# A helix-rich minibinder on a bacterial four-helix bundle

## The target surface

The binder covers a mostly greasy face of a four-helix bundle protein from bacteria, a chain that may be one domain of something larger. Leucine, isoleucine, methionine and valine side chains form the middle of this face. A tyrosine sits toward one side, and lysine and arginine are scattered around the rim. No structure or binding result described here was measured; all of them came out of computer models.

Target sequence: MPKNQTAKVIGNQLLRCGTSVGANYRASCRAKSPADFIAKMAIVEEECDESIYWMELIAEAGLMNEKRLTDLKNEANEILSMVVASIKTARSRK

Starting minibinder, 85 residues: MKKLEKRALKLAKLLEKNYDFDDEESKETLEKLKEFVKYAMEDDDPDYDELIIKLIIIILEFILISFDFEDLVEEVEDDDDDDDE

Predicted complex (target, then binder):
């Protein structure tokens, strides 16, 4: 597959996932109940995980910057773990 | 922290300037991302906002590098080394 076409599709998906993470994080800050907070956190986690999936697809395509892209994907996965833990802890105590 | 938000905005502008997505929905999504970053700059909960902003930075860098703009990404990182008090 041409890199430019595939990269555009995946780039659009990554941008949507990143924006959805931000939007649902904001919604969790305004949650009116523990159940609403948990639902918004679950969406944040799912969108973060989906963004990593898209990163994996591009990184595994064997492009010139494969090592660099794989390093970024691994950094995102580490941050995802910390984000989920921090969101859960901060909202469950406040 | 404020350094991270500045970096996220610079990367988003770099993407907007150098690569047009094919549809208006993606362009609107980028604008909403920039709005979230600005919202996070006003929030006083750094533990939480910081992690989300770091993830956004990685996503933006990943996209830019995938389109062969790695040199521009490195320039943004170096320029963020200004004196914040």
């Amino acid at each position: 597959m041409p890199k430019n076409q595939t990269a555009k599709v995946i780039g659009n998906q990554l941008l949507r996932c990143g924006t959805s993470v931000g939007a649902n994080y904001r919604a969790s800050c305004r949650a009116k109940s523990p159940a609403d907070f948990i639902a918004k956190m679950a969406i944040v986690e799912e969108e973060c995980d989906e963004s990593i999936y898209w990163m994996e697809l591009i990184a595994e395509a064997g492009l010139m910057n494969e090592k660099r892209l794989t390093d970024l994907k691994n950094e995102a996965n580490e941050i995802l773990s910390m984000v989920v833990a921090s969101i859960k802890t901060a909202r469950s105590r406040k | 922290m404020k350094k991270l938000e500045k970096r996220a905005l610079k990367l988003a502008k770099l993407l907007e300037k150098n690569y047009d997505f094919d549809d208006e929905e993606s362009k609107e999504t980028l604008e909403k991302l920039k709005e979230f970053v600005k919202y996070a700059m006003e929030d006083d909960d750094p533990d939480y906002d910081e992690l989300i902003i770091k993830l956004i930075i990685i996503i933006l860098e990943f996209i830019l590098i995938s389109f062969d703009f790695e040199d521009l990404v490195e320039e943004v990182e170096d320029d963020d080394d200004d004196d914040d008090e």

The starting binder laid its second and third helices over the target. Helix 2 ran along target N12, L15, R16 and T19, with binder F36 and Y39 reaching target R26. Helix 3 began near target Y25, crossed V21, C48, A76 and I79, and then filled a greasy groove lined by L14, M55, I58, L69 and L72. The loop before helix 2 lay near target K8. This design was the first reference.

## The loop at 43 and the two packing helices

The first mutant carried a single mutation, D to A at position 43, in the loop between binder helices 2 and 3. D43 had no steady contact with the target. The mutation was predicted to leave binding about where it was, and the reference stayed. A43 made no steady contact either, although binder F36 lost its packing against target R26. A residue that touches nothing probably has little to lose when it is trimmed.

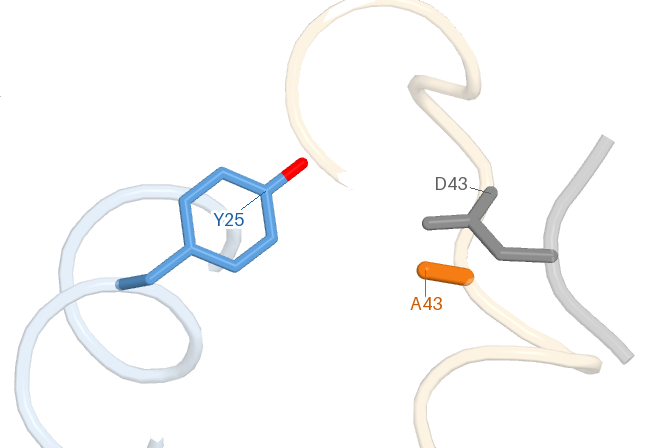
Close-up of D to A at binder position 43, with the old side chain gray, the new one orange and target Y25 blue. Here and below, any dashes link polar atoms that lie close in one sampled model; the text counts only contacts that most of the models share.

The next mutant combined L to M at position 30 with K to I at position 54. On helix 2, L30 packed against target L15; on helix 3, K54 only grazed target I79. Together the mutations were predicted to weaken binding, so the reference was kept. Yet M30 still packed against L15, and I54 gained packing on I79. These contacts do not explain the loss, and the two mutations were not separated.

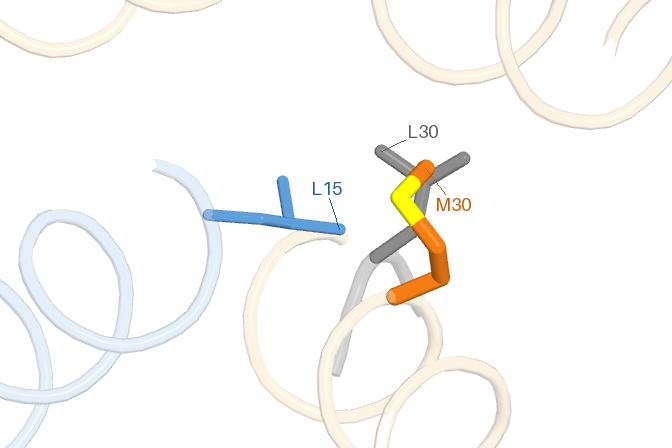
Close-up of L to M at binder position 30, beside target L15.

Four mutations then went in together: L to W at position 33, I to S at 58, F to L at 62 and I to D at 63. L33 had made only light contact with target L15, G18 and T19. The other three sat in the greasy groove: I58 on L72, E75 and A76, F62 on L14, M55, I58, L69 and L72, and I63 on G11 and L14. The mutant was predicted to weaken binding severely, and the reference stood. The model no longer settled on a reliable docked arrangement, so there were no new contacts to read. Putting polar S58 and charged D63 among nonpolar target residues is a likely cause, but no single mutation can be blamed.

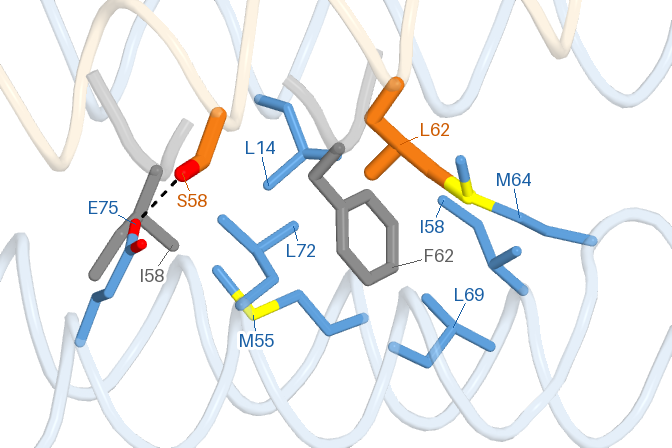
Close-up of F to L at position 62 and I to S at position 58 of the binder, with target L14, M55, I58, M64, L69, L72 and E75.

## The start of helix 3, K8 and the greasy groove

At the start of helix 3, D to Y at position 49 was paired with L to P at position 51. D49 had packed against target Y25, and L51 against target M82. The pair was predicted to strengthen binding, and both mutations were carried into a new reference. Y49 packed on Y25 and also on C29, while P51 kept its contact with M82. Elsewhere, binder I58 gained M55 and T29 lost R16. An aromatic ring probably suits the neighborhood of Y25 better than a charged aspartate does, though the share owed to P51 is unknown.

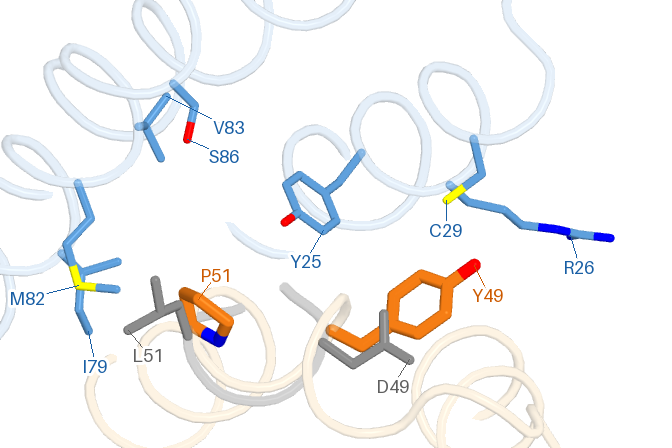
Close-up of D to Y at position 49 and L to P at position 51 of the binder, with target Y25, R26, C29, I79, M82, V83 and S86.

Two tryptophans came next: D to W at position 20, in the loop before helix 2, and F to W at position 62. D20 had formed a salt bridge with target K8, and its backbone hydrogen-bonded to the same residue. F62 had packed on target M55, I58, L69, L72 and K73. This mutant was predicted to weaken binding, and the reference did not change. W20 moved its packing to N12 and gave up both links to K8. W62 still filled the groove, touching L14, M55, I58, M64, L69 and L72. Tryptophan has no charge to pair with lysine, which may be part of the cost, but the two positions were not tested apart.

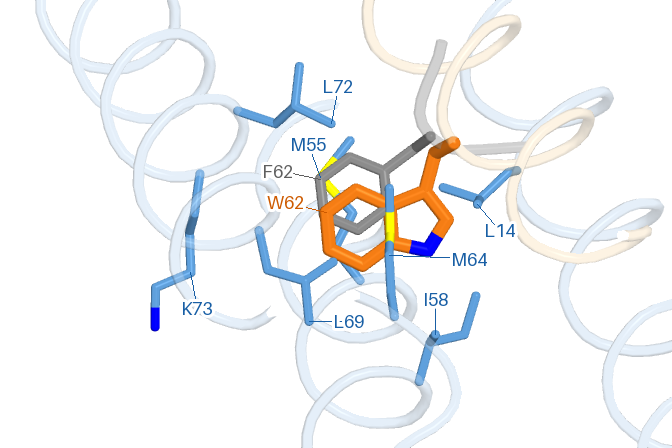
Close-up of F to W at binder position 62, with target L14, M55, I58, M64, L69, L72 and K73.

A single mutation followed on helix 3, I to A at position 52. I52 had packed against target V21 and Y25. Shrinking it was predicted to strengthen binding, and A52 became part of the reference. A52 kept Y25 but lost V21. Binder P51 now reached Y25 and K54 packed on I79, while L55 lost I79 and the backbone hydrogen bond from Y48 to Y25 disappeared. The smaller side chain may have let its neighbors sit closer to the target.

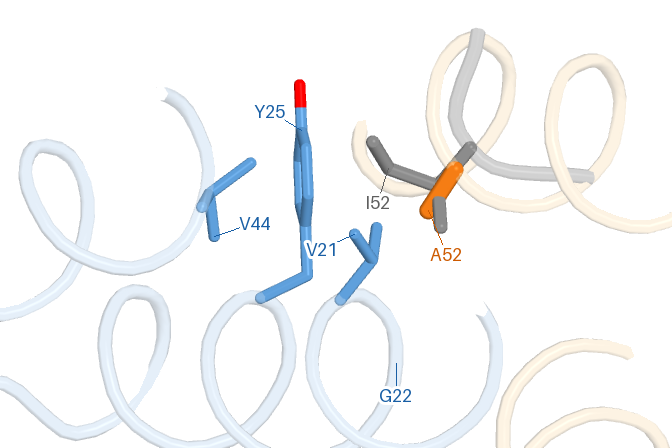
Close-up of I to A at binder position 52, with target V21, G22, Y25 and V44.

## Helix 2 from N12 to T19, and the middle of helix 3

The next mutant held S to A at position 26, T to N at 29, Y to F at 39 and Y to D at 48. S26 had hydrogen-bonded to target N12. T29 packed on L15 and T19, with a backbone hydrogen bond to T19, and Y39 packed on R26. The side chain of Y48 hydrogen-bonded to S28 and to the backbone of C29, and its ring packed on Y25 and C29. The four together were predicted to make no clear difference, and none was kept. A26 packed on N12, N29 held the old contacts of T29, and F39 touched both R26 and R30. D48 barely reached the target, and Y49 lost Y25, but binder K32 gained T19 and L33 gained G18. Gains and losses may have offset one another.

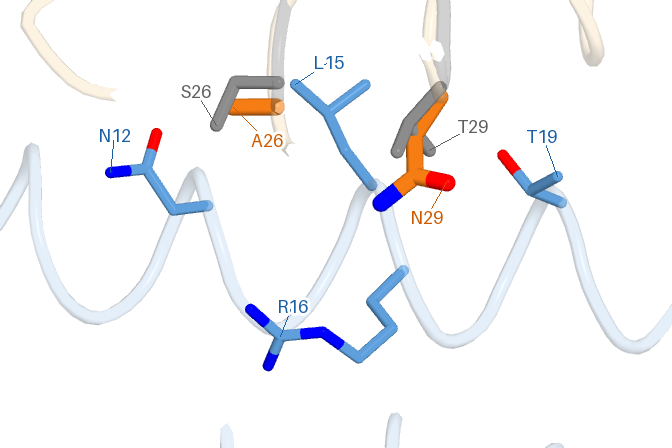
Close-up of T to N at position 29 and S to A at position 26 of the binder, with target N12, L15, R16 and T19.

On helix 3, L to Q at position 55 was joined by L to S at position 60. L55 had packed on target V21, C48 and A76, while L60 merely brushed L15. The change in predicted binding was too small to call, and the reference held. Q55 packed on C48 and I79 and hydrogen-bonded to S51; S60 had no steady contact. Binder I59 also picked up S51. The new hydrogen bond may have made up for some lost greasy contact.

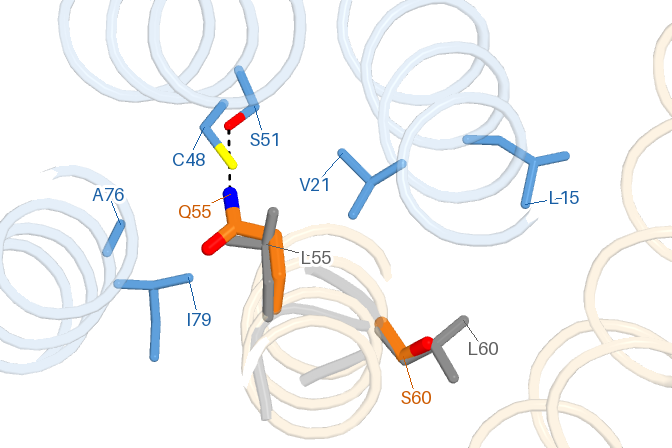
Close-up of L to Q at position 55 and L to S at position 60 of the binder, with target L15, V21, C48, S51, A76 and I79.

I to V at position 63 was tested alone. I63 had packed against target G11, L14 and L15. Predicted binding was essentially unchanged, so I63 remained in the reference. V63 kept G11 and L14 but not L15. Binder K32 gained T19, and the hydrogen bond from the Y19 side chain to the backbone of K8 was lost. Valine is slightly smaller but just as nonpolar, which probably accounts for the small effect.

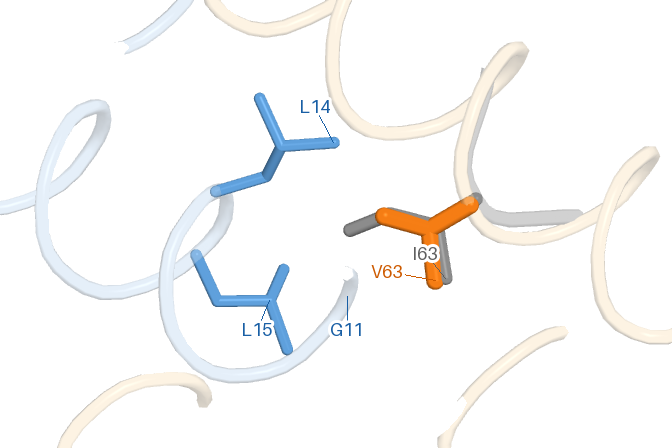
Close-up of I to V at binder position 63, with target G11, L14 and L15.

Another mutant changed L to F at position 15, L to A at 30, L to Y at 33 and I to L at 56. Binder L15, on helix 1, packed on the target's own L15, which L30 and L33 touched only lightly; L33 also brushed G18 and T19, and I56 packed on G18. The set was predicted to weaken binding severely, and the reference was retained. F15 kept its contact and Y33 packed firmly on L15, G18 and T19, but A30 and L56 had no steady contact. Binder Y19 and D22 lost contacts with K8, and T29 lost its packing on T19, though L55 gained I79. The lost contacts, which spread well beyond the mutated positions, fit the poorer prediction, but they do not single out a culprit.

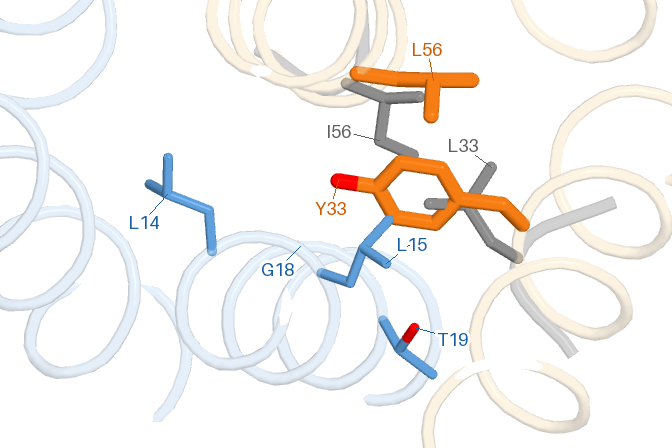
Close-up of L to Y at position 33 and I to L at position 56 of the binder, with target L14, L15, G18 and T19.

## The N12 to T19 stretch and the far end of helix 3

S to A at position 26 and T to N at 29 were next combined with L to M at 55 and F to V at 62. In the reference, S26 hydrogen-bonded to target N12, T29 lay on L15 and T19, L55 on V21, C48 and A76, and F62 on M55, I58, L69 and L72. This combination was predicted to strengthen binding, and all four mutations entered the reference. A26 packed on N12, and N29 matched the contacts of T29. M55 exchanged V21 for I79, while V62 kept M55, L69 and L72. Binder K32, L33 and I59 gained T19, G18 and S51. The smaller valine may fit the groove more easily than phenylalanine, but its effect was not isolated.

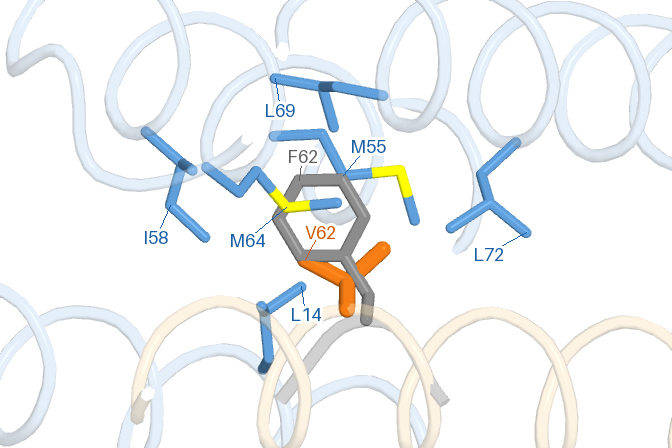
Close-up of F to V at binder position 62, with target L14, M55, I58, M64, L69 and L72.

The following mutant joined L to I at position 33 with I to E at 65, S to E at 66 and F to T at 67. L33 packed on target G18, I65 on M64 and R68, S66 on I58, and F67 on A7 and K8. Binding was predicted to strengthen, and the four mutations were carried forward. I33 packed on L15, G18 and T19. E65 kept its packing and added a salt bridge to R68, while E66 packed on A7 and I58 and hydrogen-bonded to the backbone of G11. T67 retained only A7. Binder E70 lost its own salt bridge to R68. The opposite charges of E65 and R68 probably helped, though the mutations came as a group.

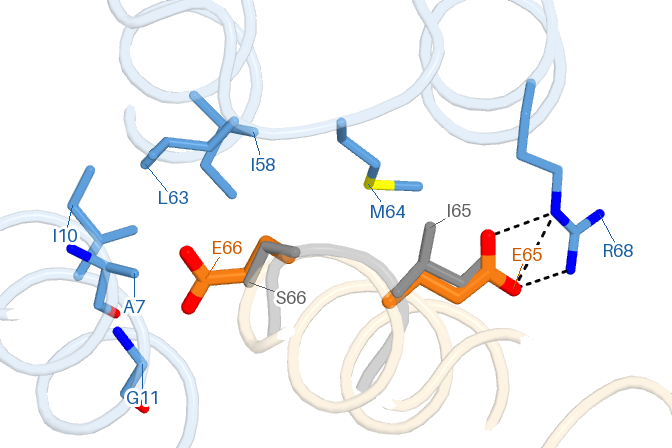
Close-up of S to E at position 66 and I to E at position 65 of the binder, with target A7, I10, G11, I58, L63, M64 and R68.

N to D at position 29 was then paired with I to V at position 63. N29 packed on target L15 and T19 and hydrogen-bonded to T19, through its backbone among others; I63 packed on G11, L14 and L15. The pair was predicted to bind about as well as the reference, which stayed in place. D29 kept those contacts and added a salt bridge to R16, as did binder E25. V63 lost L15, and so did binder L30. The added charge pairing may have been balanced by the lost greasy contact.

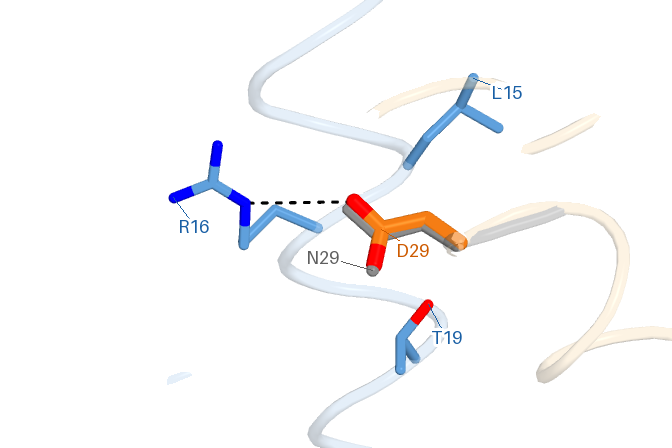
Close-up of N to D at binder position 29, with target L15, R16 and T19.

## From Y25 round to K8 and R68

Here the mutations were A to G at position 26, I to M at 33, Y to F at 48 and P to R at 51. A26 packed on target N12, and I33 on L15, G18 and T19. Y48 packed on Y25 and C29, with side-chain hydrogen bonds to S28 and the C29 backbone; P51 packed on Y25 and M82. The mutant was predicted to weaken binding, leaving the reference as it was. G26 barely touched L15, M33 kept its contacts, F48 added F37 but lost the side-chain hydrogen bonds, and R51 kept only M82. Glycine has no side chain to pack on N12, a plausible part of the loss, but the four were never separated.

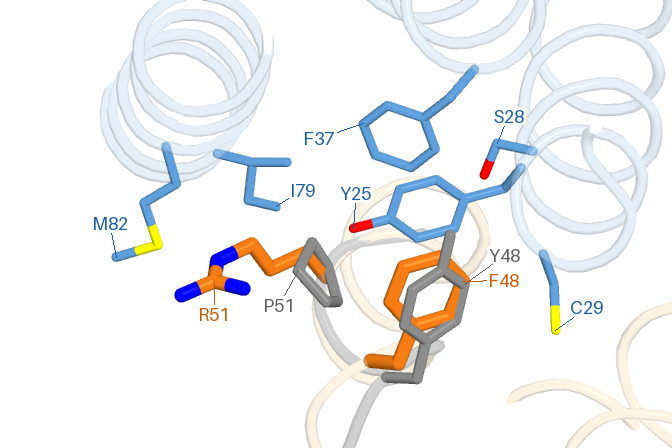
Close-up of Y to F at position 48 and P to R at position 51 of the binder, with target Y25, S28, C29, F37, I79 and M82.

Larger changes came with D to L at position 23, Y to M at 48, A to F at 52 and I to Y at 56. D23 and I56 only brushed target N12 and G18. Y48 had the contacts just described, and A52 packed on Y25. Predicted binding weakened severely, and the reference was kept. The binder shifted on the target: F52 packed on V83, M48 barely touched S86, and L23 had no steady contact. Phenylalanine is much bulkier than alanine, so crowding at position 52 is a reasonable suspect, though not a proven one.

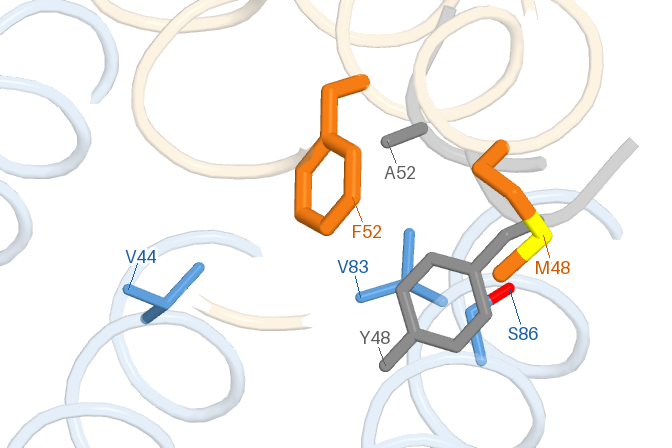
Close-up of Y to M at position 48 and A to F at position 52 of the binder, with target V44, V83 and S86 and the old binder laid onto the new pose.

In the next mutant, D to N at position 22 accompanied E to Y at position 50. D22 packed on target K8 and formed a salt bridge with it; E50 had no steady contact. The pair was predicted to cause no clear change, and the reference remained. N22 still packed on K8 but, being uncharged, lost the salt bridge. Y50 gained M82, and binder K54 formed a salt bridge with E75, while the N29 hydrogen bond to T19 beyond its backbone one was lost. These exchanges may roughly cancel.

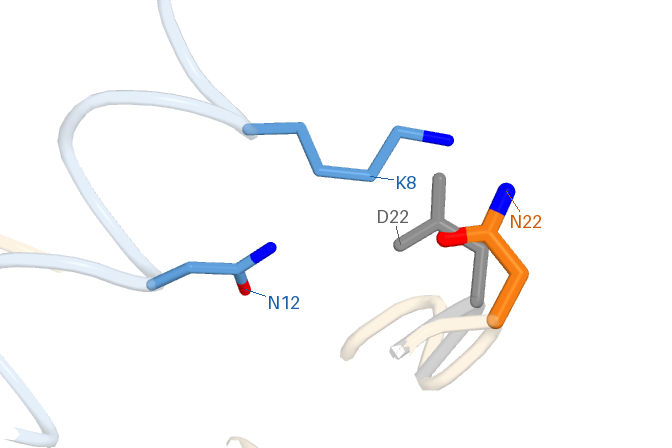
Close-up of D to N at binder position 22, with target K8 and N12.

M to L at position 55 was tried with E to H at position 77, on helix 4. M55 packed on target C48, A76 and I79, whereas E77 barely touched R68. Predicted binding was again much the same, and the reference stood. L55 packed on V21, C48 and I79; H77 had no steady contact. Leucine and methionine are both nonpolar and of similar size, which probably explains why the exchange mattered little.

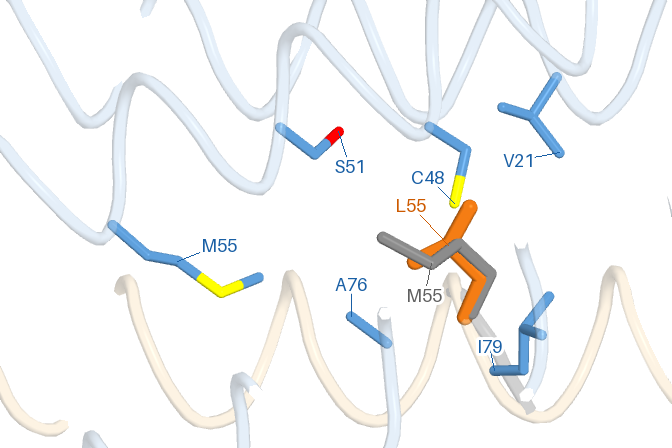
Close-up of M to L at binder position 55, with target V21, C48, S51, M55, A76 and I79.

A further mutant carried A to D at position 26, A to V at 52, I to T at 59 and E to H at 65. A26 packed on target N12, A52 on Y25, I59 on L14 and S51, and E65 on M64 and R68, with a salt bridge to R68. Binding was predicted to weaken, and the reference was not replaced. D26 still packed on N12, V52 regained V21, T59 lost S51, and H65 kept only M64. Binder P51 and K54 also lost Y25 and I79. Losing the E65 salt bridge is a likely contributor, but not one that can be separated from the rest.

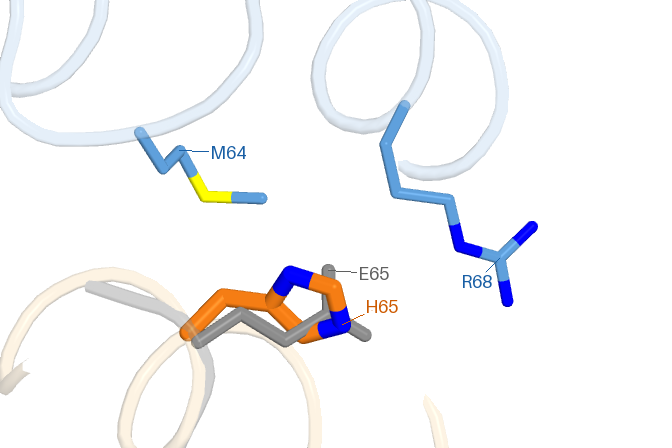
Close-up of E to H at binder position 65, with target M64 and R68.

## The reference after all mutants

The best design overall was the mutant that brought in I33, E65, E66 and T67, on top of Y49, P51, A52, A26, N29, M55 and V62. It was predicted to bind far more strongly than the starting design, and its interface was modelled with confidence.

Final sequence: MKKLEKRALKLAKLLEKNYDFDDEEAKENLEKIKEFVKYAMEDDDPDYYEPAIKMIIIILEVILEETDFEDLVEEVEDDDDDDDE

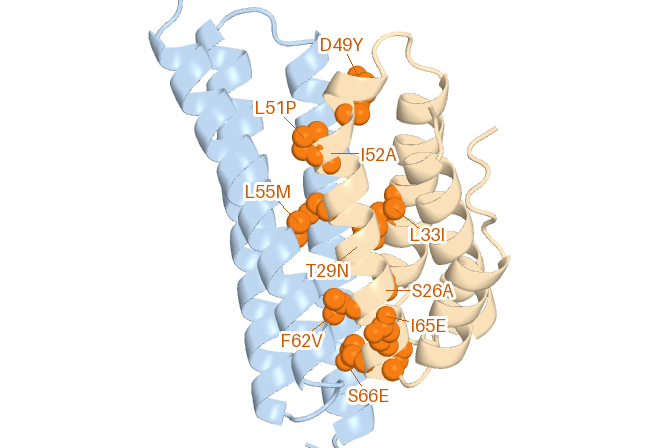
The whole final complex, with the target pale blue, the binder pale orange and the side chains that differ from the start shown as orange spheres.

## What this target wants from a binder

The predictions favor a small residue at position 52, facing target Y25. Alanine improved on isoleucine when tested alone, and valine and phenylalanine appeared only in weaker groups. Beside it, Y49 and P51 arrived together and give Y25 and M82 nonpolar partners.

The groove from L14 to I79 calls for nonpolar side chains of moderate size. Position 63 accepts isoleucine or valine, position 55 tolerates leucine, methionine or even glutamine, and valine at 62 belonged to an improved group. On helix 2, L30 and I33 cover target L15, and their replacements fared worse, though always in company.

At the charged rim, the predictions favor acidic residues: D20 near K8 and E65 near R68. D22 seems less demanding, since asparagine served about as well. Tyrosine at 48 makes many contacts, but its value is uncertain, because aspartate there came with no clear loss.

What to avoid, as far as grouped mutations can show, is bulk at position 52, polar or charged residues at 58 and 63, and the loss of acidic partners at 20 and 65. Contacts alone were an imperfect guide: some mutants gained packing and were still predicted to bind less well.